Target, a PadR family transcriptional regulator from Arthrobacter (possibly one domain of it): MARDLTVEGVVRSALPIAILAALKPQATHGYALIELLSTQGFSDVKGGTLYPILARLEQQGLVRSAWDHSQSGPGRKMFTTTTEGDRLVDAATKAWQDMGQTLKNLSTLGVVQS
Starting binder, a minibinder of 74 residues: MRELTEREFHRGMDRLQRALGPASTTVIEEVYEVAGGDAETFERYMAEVFRVVAESRGAEEALRRLRRLIRRLA
Every structure and every binding effect described here is computed, not measured in a laboratory.

The first mutant carries leucine in place of Phe9, on the binder's first helix. The change seems to do nothing: predicted binding stays about level, and the starting design remains the incumbent. Phe9 lies against the target's Gly47, Gly48 and Tyr51, while Leu9 keeps only Gly47. Both side chains are nonpolar, which may be why the smaller one is tolerated despite touching less.

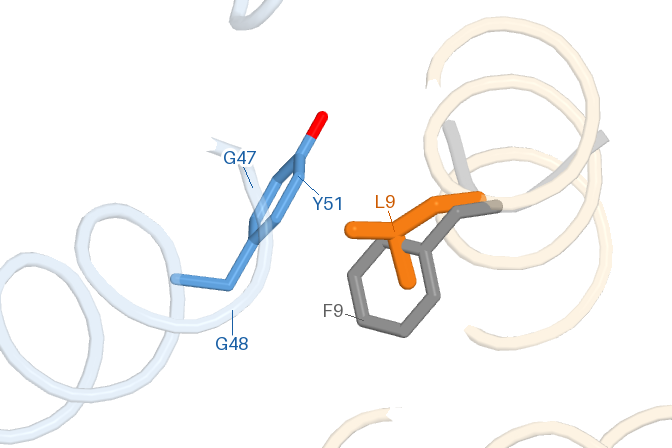
Close-up of leucine in place of Phe9, with the old side chain in gray, the new one in orange and the target's Gly47, Gly48 and Tyr51 in blue. In every panel, a dashed line is a polar contact in that particular model; the text goes by what most predictions agree on, which may be fewer bonds.

The next mutant has tryptophan in place of Phe42, on the binder's third helix. By the model's reckoning, it is a far weaker binder than the incumbent, which stands. Phe42 rests on the target's Gly48 and Pro52. The mutant's predicted placement is too uncertain to say what Trp42 touches, so contacts cannot explain the loss. One possibility is that the larger ring system does not fit where phenylalanine does.

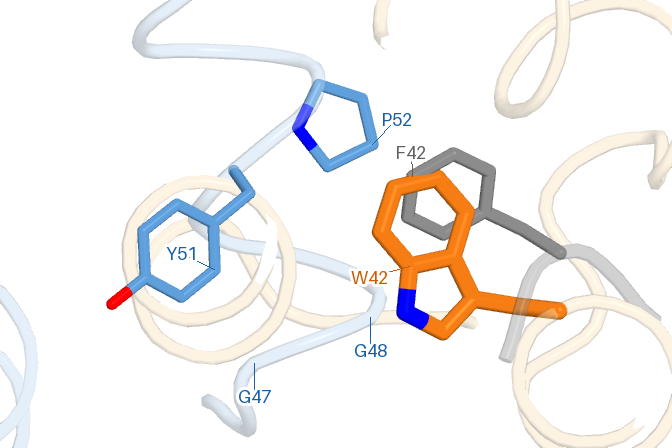
Close-up of tryptophan in place of Phe42, laid onto the earlier design's pose, with the target's Gly47, Gly48, Tyr51 and Pro52.

Now glutamate in place of Met13, on the binder's first helix. The predicted effect of this substitution on binding is strongly detrimental, and the incumbent is kept. Met13 lies against the target's Tyr51, a nonpolar side chain meeting an aromatic ring. With glutamate there, the model no longer settles on a trustworthy arrangement, so no new contacts can be read. A likely reason is charge: glutamate is costly to strip of water in a spot that methionine fills comfortably.

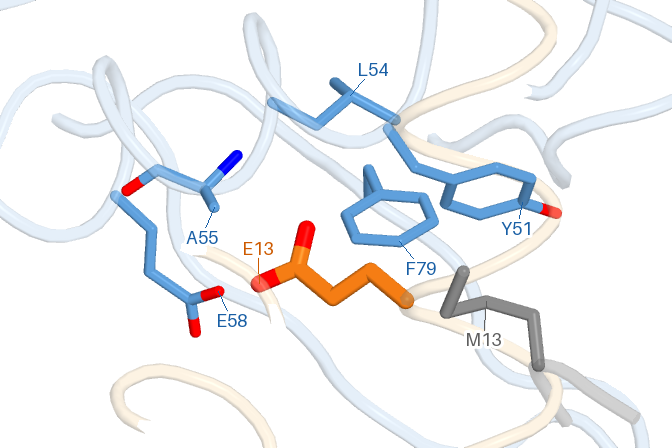
Close-up of glutamate in place of Met13, laid onto the earlier design's pose, with the target's Tyr51, Leu54, Ala55, Glu58 and Phe79.

Back at the binder's position 9, this mutant puts histidine in place of Phe9. For this substitution, predicted binding to the target is much lower, and the incumbent does not change. The phenylalanine touches the target's Gly47, Gly48 and Tyr51; where the histidine would sit is not reliably predicted. Histidine is aromatic too, but polar. Since leucine holds level here, the nonpolar character of the side chain may matter more than its aromaticity.

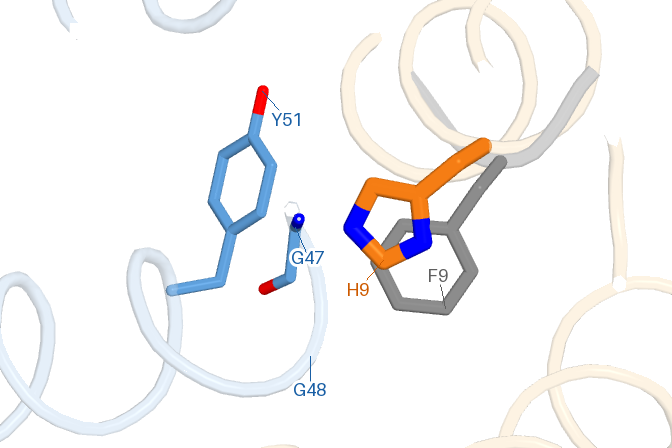
Close-up of histidine in place of Phe9, laid onto the earlier design's pose, with the target's Gly47, Gly48 and Tyr51.

The same binder position takes tyrosine in place of Phe9. Introduced into this binder, the substitution is a large setback for predicted binding, so the incumbent stays. Tyrosine retains the ring of phenylalanine and adds a hydroxyl group. Again the model gives no dependable pose, and the new contacts remain unknown. The added polar group is a plausible culprit, in line with the histidine result.

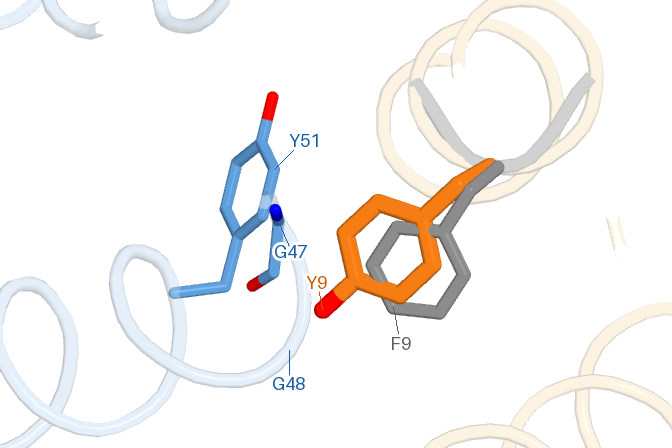
Close-up of tyrosine in place of Phe9, laid onto the earlier design's pose, with the target's Gly47, Gly48 and Tyr51.

Attention moves to the binder's second helix, with aspartate in place of Tyr32. The change seems to help: predicted binding is plainly better, and this mutant becomes the incumbent. Tyr32 touches the target's Pro52, and so does Asp32, so that contact alone does not account for the gain. The substitution swaps a large aromatic side chain for a small, negatively charged one. The target's positively charged Arg56 is close by, and attraction to it may contribute.

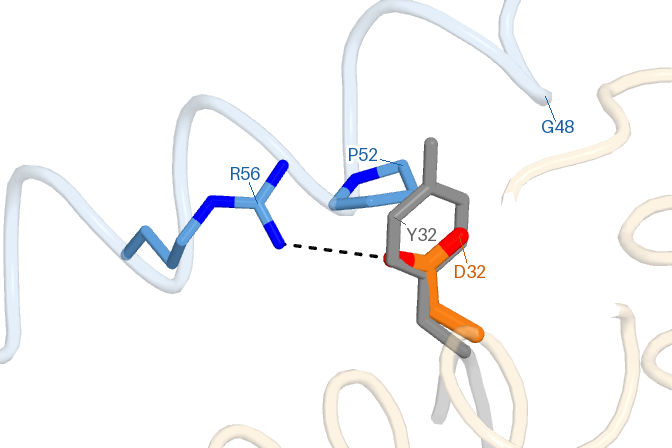
Close-up of aspartate in place of Tyr32, with the target's Gly48, Pro52 and Arg56.

With Asp32 in place, tyrosine in place of Phe9 gets a second test. By the model's reckoning, this mutant is a far weaker binder than the incumbent, which is retained. This time the contacts are visible. Phe9 touches the target's Gly47 and Tyr51 in the new incumbent; Tyr9 touches both and adds a hydrogen bond to the backbone of Gly47. Elsewhere, the binder's Glu6 trades the target's Lys46 for Tyr31. The contacts do not explain so large a loss, though the cost of burying a hydroxyl may outweigh the bond it gains.

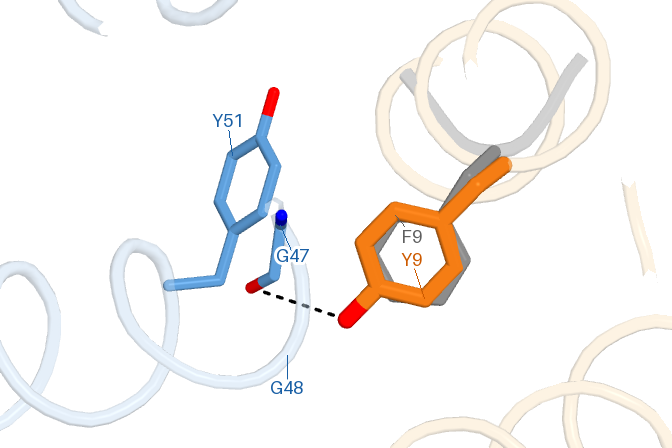
Close-up of tyrosine in place of Phe9 in the design carrying Asp32, with the target's Gly47, Gly48 and Tyr51.

On the binder's third helix, asparagine takes the place of Ala39. The predicted effect on binding is detrimental, by a plain margin, and the incumbent stands. Ala39 sits against the target's Gly48. Asn39 keeps that contact, reaches Thr49 and forms a hydrogen bond with it. On contacts alone this looks like a gain, so they do not explain the result. Perhaps the bulkier, polar side chain costs more to bury than its new bond returns.

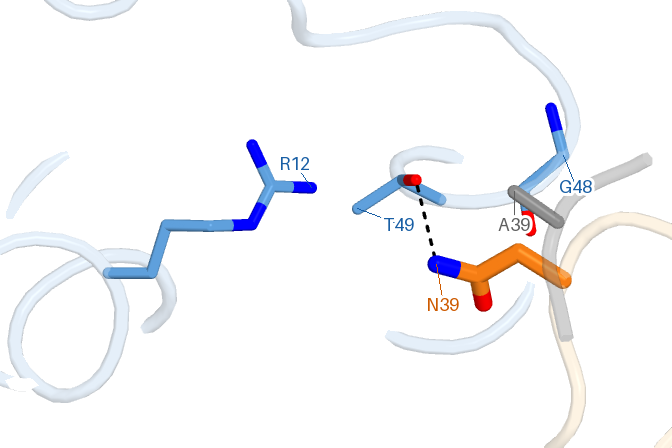
Close-up of asparagine in place of Ala39, with the target's Arg12, Gly48 and Thr49.

Next comes methionine in place of Gln17, on the binder's first helix. For this substitution, predicted binding to the target is plainly higher, and the mutant is the new incumbent, carrying both Met17 and Asp32. Gln17 touches the target's Trp67 and Lys77. Met17 holds both and adds Phe79. A nonpolar side chain probably suits these two aromatic residues better than glutamine's polar end does.

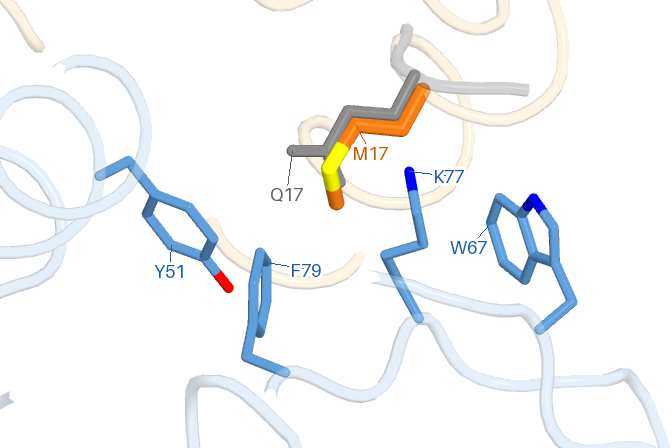
Close-up of methionine in place of Gln17, with the target's Tyr51, Trp67, Lys77 and Phe79.

On the binder's second helix, histidine stands in place of Ile28. Introduced into this binder, it is a large setback for predicted binding, and the incumbent holds. Ile28 rests against the target's Ala55, one small nonpolar residue meeting a larger one. His28 makes only marginal contact with that alanine. The likely reason is that a polar ring is a poor replacement for a greasy side chain here.

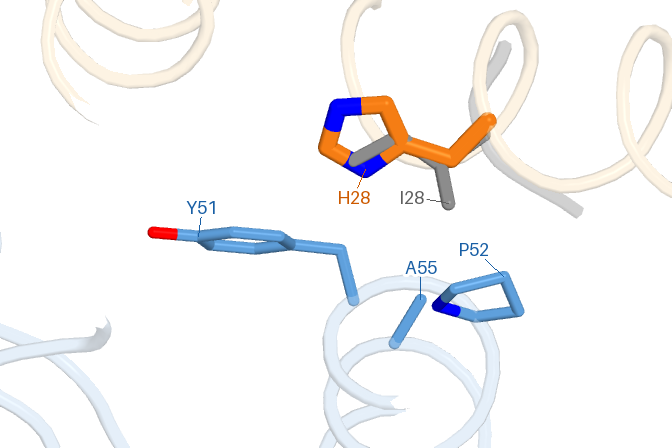
Close-up of histidine in place of Ile28, with the target's Tyr51, Pro52 and Ala55.

One residue along, the mutant has isoleucine in place of Glu29. The change seems to help, with predicted binding plainly better, and Ile29 joins Asp32 and Met17 in the incumbent. Glu29 only grazes the target's Ala55, Arg56 and Gln59; Ile29 settles firmly against all three. Glutamate's charge could in principle attract Arg56, but the prediction prefers the closer nonpolar contact, perhaps because it leaves less of the surface exposed to water.

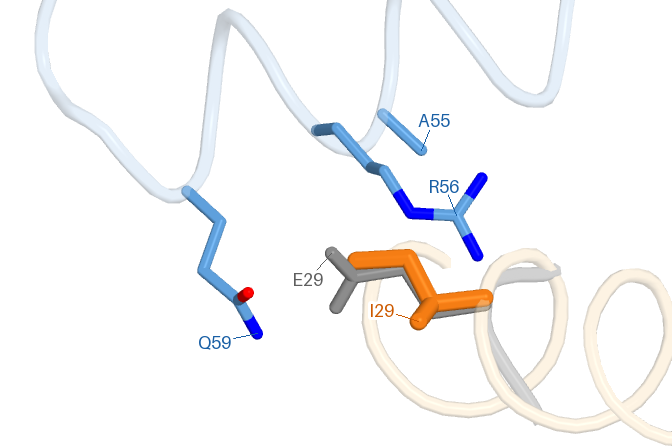
Close-up of isoleucine in place of Glu29, with the target's Ala55, Arg56 and Gln59.

Leucine now replaces Arg18, on the binder's first helix. By the model's reckoning, this mutant is about as good a binder as the incumbent, which is not replaced. The side chain of Arg18 lies on the target's Trp67 and makes a hydrogen bond to the backbone of Gly75. Leu18 keeps the tryptophan and loses the bond. Leucine's nonpolar contact with that aromatic ring may offset the loss.

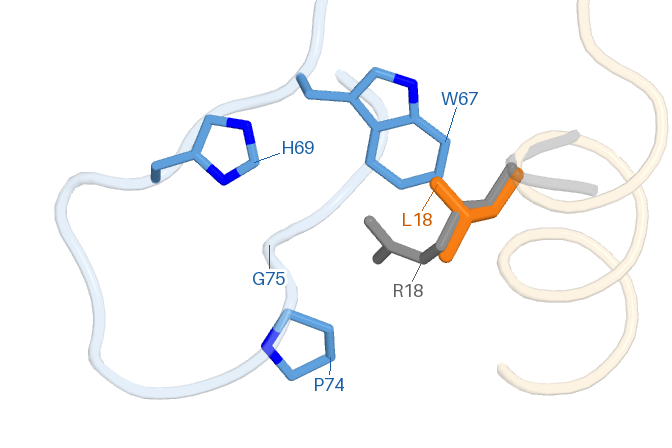
Close-up of leucine in place of Arg18, with the target's Trp67, His69, Pro74 and Gly75.

At the start of the interface on the binder's second helix, leucine goes in place of Thr25. The predicted effect on binding is neutral, and the incumbent carries on unchanged. Thr25 touches the target's Ala55; Leu25 touches it too and extends to Glu58. The extra contact brings no visible benefit, possibly because a nonpolar side chain gains little beside a charged one.

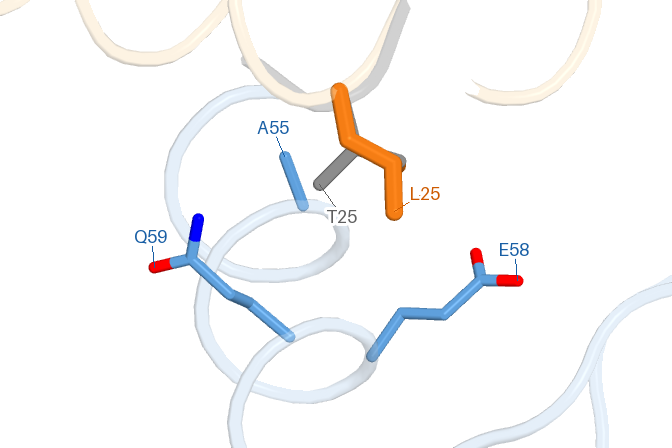
Close-up of leucine in place of Thr25, with the target's Ala55, Glu58 and Gln59.

The binder's position 17 is revisited, with valine in place of Met17. For this substitution, predicted binding to the target is plainly lower, and the incumbent keeps its methionine. Met17 reaches the target's Trp67, Lys77 and Phe79. Val17 still meets the first two but loses Phe79. Both side chains are nonpolar, so the likely difference is length: valine is too short to cover the same ground.

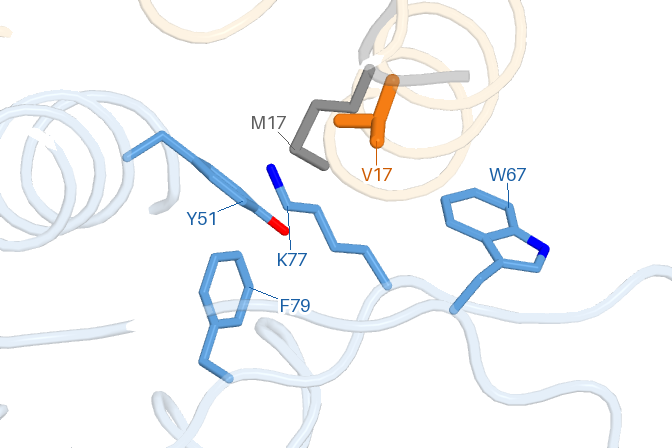
Close-up of valine in place of Met17, with the target's Tyr51, Trp67, Lys77 and Phe79.

Near the beginning of the binder's first helix, arginine takes the place of Glu6. Introduced into this binder, it is a neutral change for predicted binding, and the incumbent stays. Glu6 has only slight contact with the target's Tyr31 and Ile34. Arg6 rests on Tyr31 and forms a salt bridge with the target's Glu35. The binder's Ile28 also gains Pro52, and its Ala39 gains Lys46. These additions do not show up as better binding; a salt bridge open to water may be worth little.

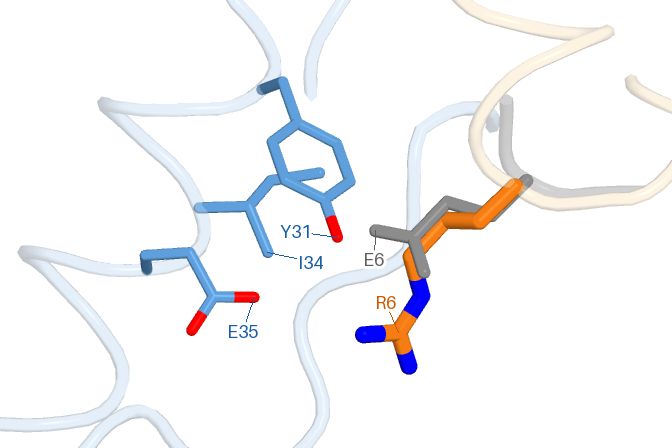
Close-up of arginine in place of Glu6, with the target's Tyr31, Ile34 and Glu35.

Finally, valine is tried in place of Ile29, on the binder's second helix. The change seems to do nothing to predicted binding, and the incumbent remains. Ile29 touches the target's Ala55, Arg56 and Gln59. Val29 keeps the first two and gives up Gln59, which the binder's Thr25 now touches instead. That handover may help explain why the shorter nonpolar side chain holds level.

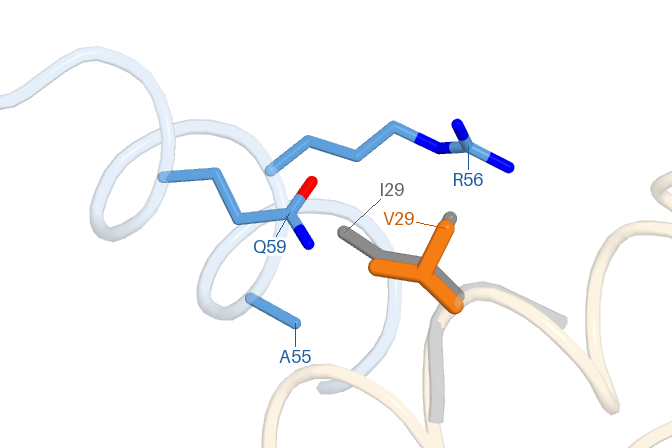
Close-up of valine in place of Ile29, with the target's Ala55, Arg56 and Gln59.

The overall best is therefore the starting design with aspartate in place of Tyr32, methionine in place of Gln17 and isoleucine in place of Glu29. It is predicted to bind far better than the start. In its modelled interface, Asp32 touches the target's Pro52 and forms a salt bridge with Arg56.
Final binder: MRELTEREFHRGMDRLMRALGPASTTVIIEVDEVAGGDAETFERYMAEVFRVVAESRGAEEALRRLRRLIRRLA

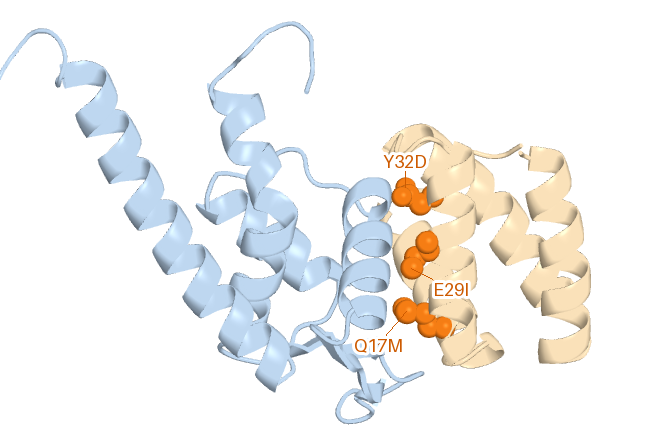
The whole final complex, with the target in pale blue, the binder in pale orange and the side chains that differ from the start as orange spheres.

What the predictions favor against this target is a mostly nonpolar face with a few well-placed polar groups. On the first helix, position 9 wants a nonpolar side chain beside Gly47 and Tyr51: phenylalanine and leucine score alike, while histidine and tyrosine fail badly. Position 13 favors methionine against Tyr51 and rejects glutamate. Position 17 wants a side chain both nonpolar and long enough to span Trp67, Lys77 and Phe79; methionine beats glutamine and valine.

On the second helix, isoleucine at position 28 suits Ala55 and histidine does not. Position 29 accepts isoleucine or valine, and isoleucine improves on glutamate. Position 32 favors aspartate over tyrosine, with Arg56 as a plausible partner. On the third helix, alanine at 39 and phenylalanine at 42 do better near Gly48 than asparagine and tryptophan respectively, though the reasons are less certain.

Positions 6, 18 and 25 tolerate the changes tried. His10 and Glu43 hydrogen-bond to Tyr51 and to the backbone of Gly48, but neither was varied, so their importance is untested. Above all, the predictions advise against putting polar groups into the nonpolar contacts at 9, 13 and 28, and against counting a new hydrogen bond or salt bridge as a gain in itself: Tyr9 and Asn39 each add a bond and lose, and Arg6 adds a salt bridge and merely holds level.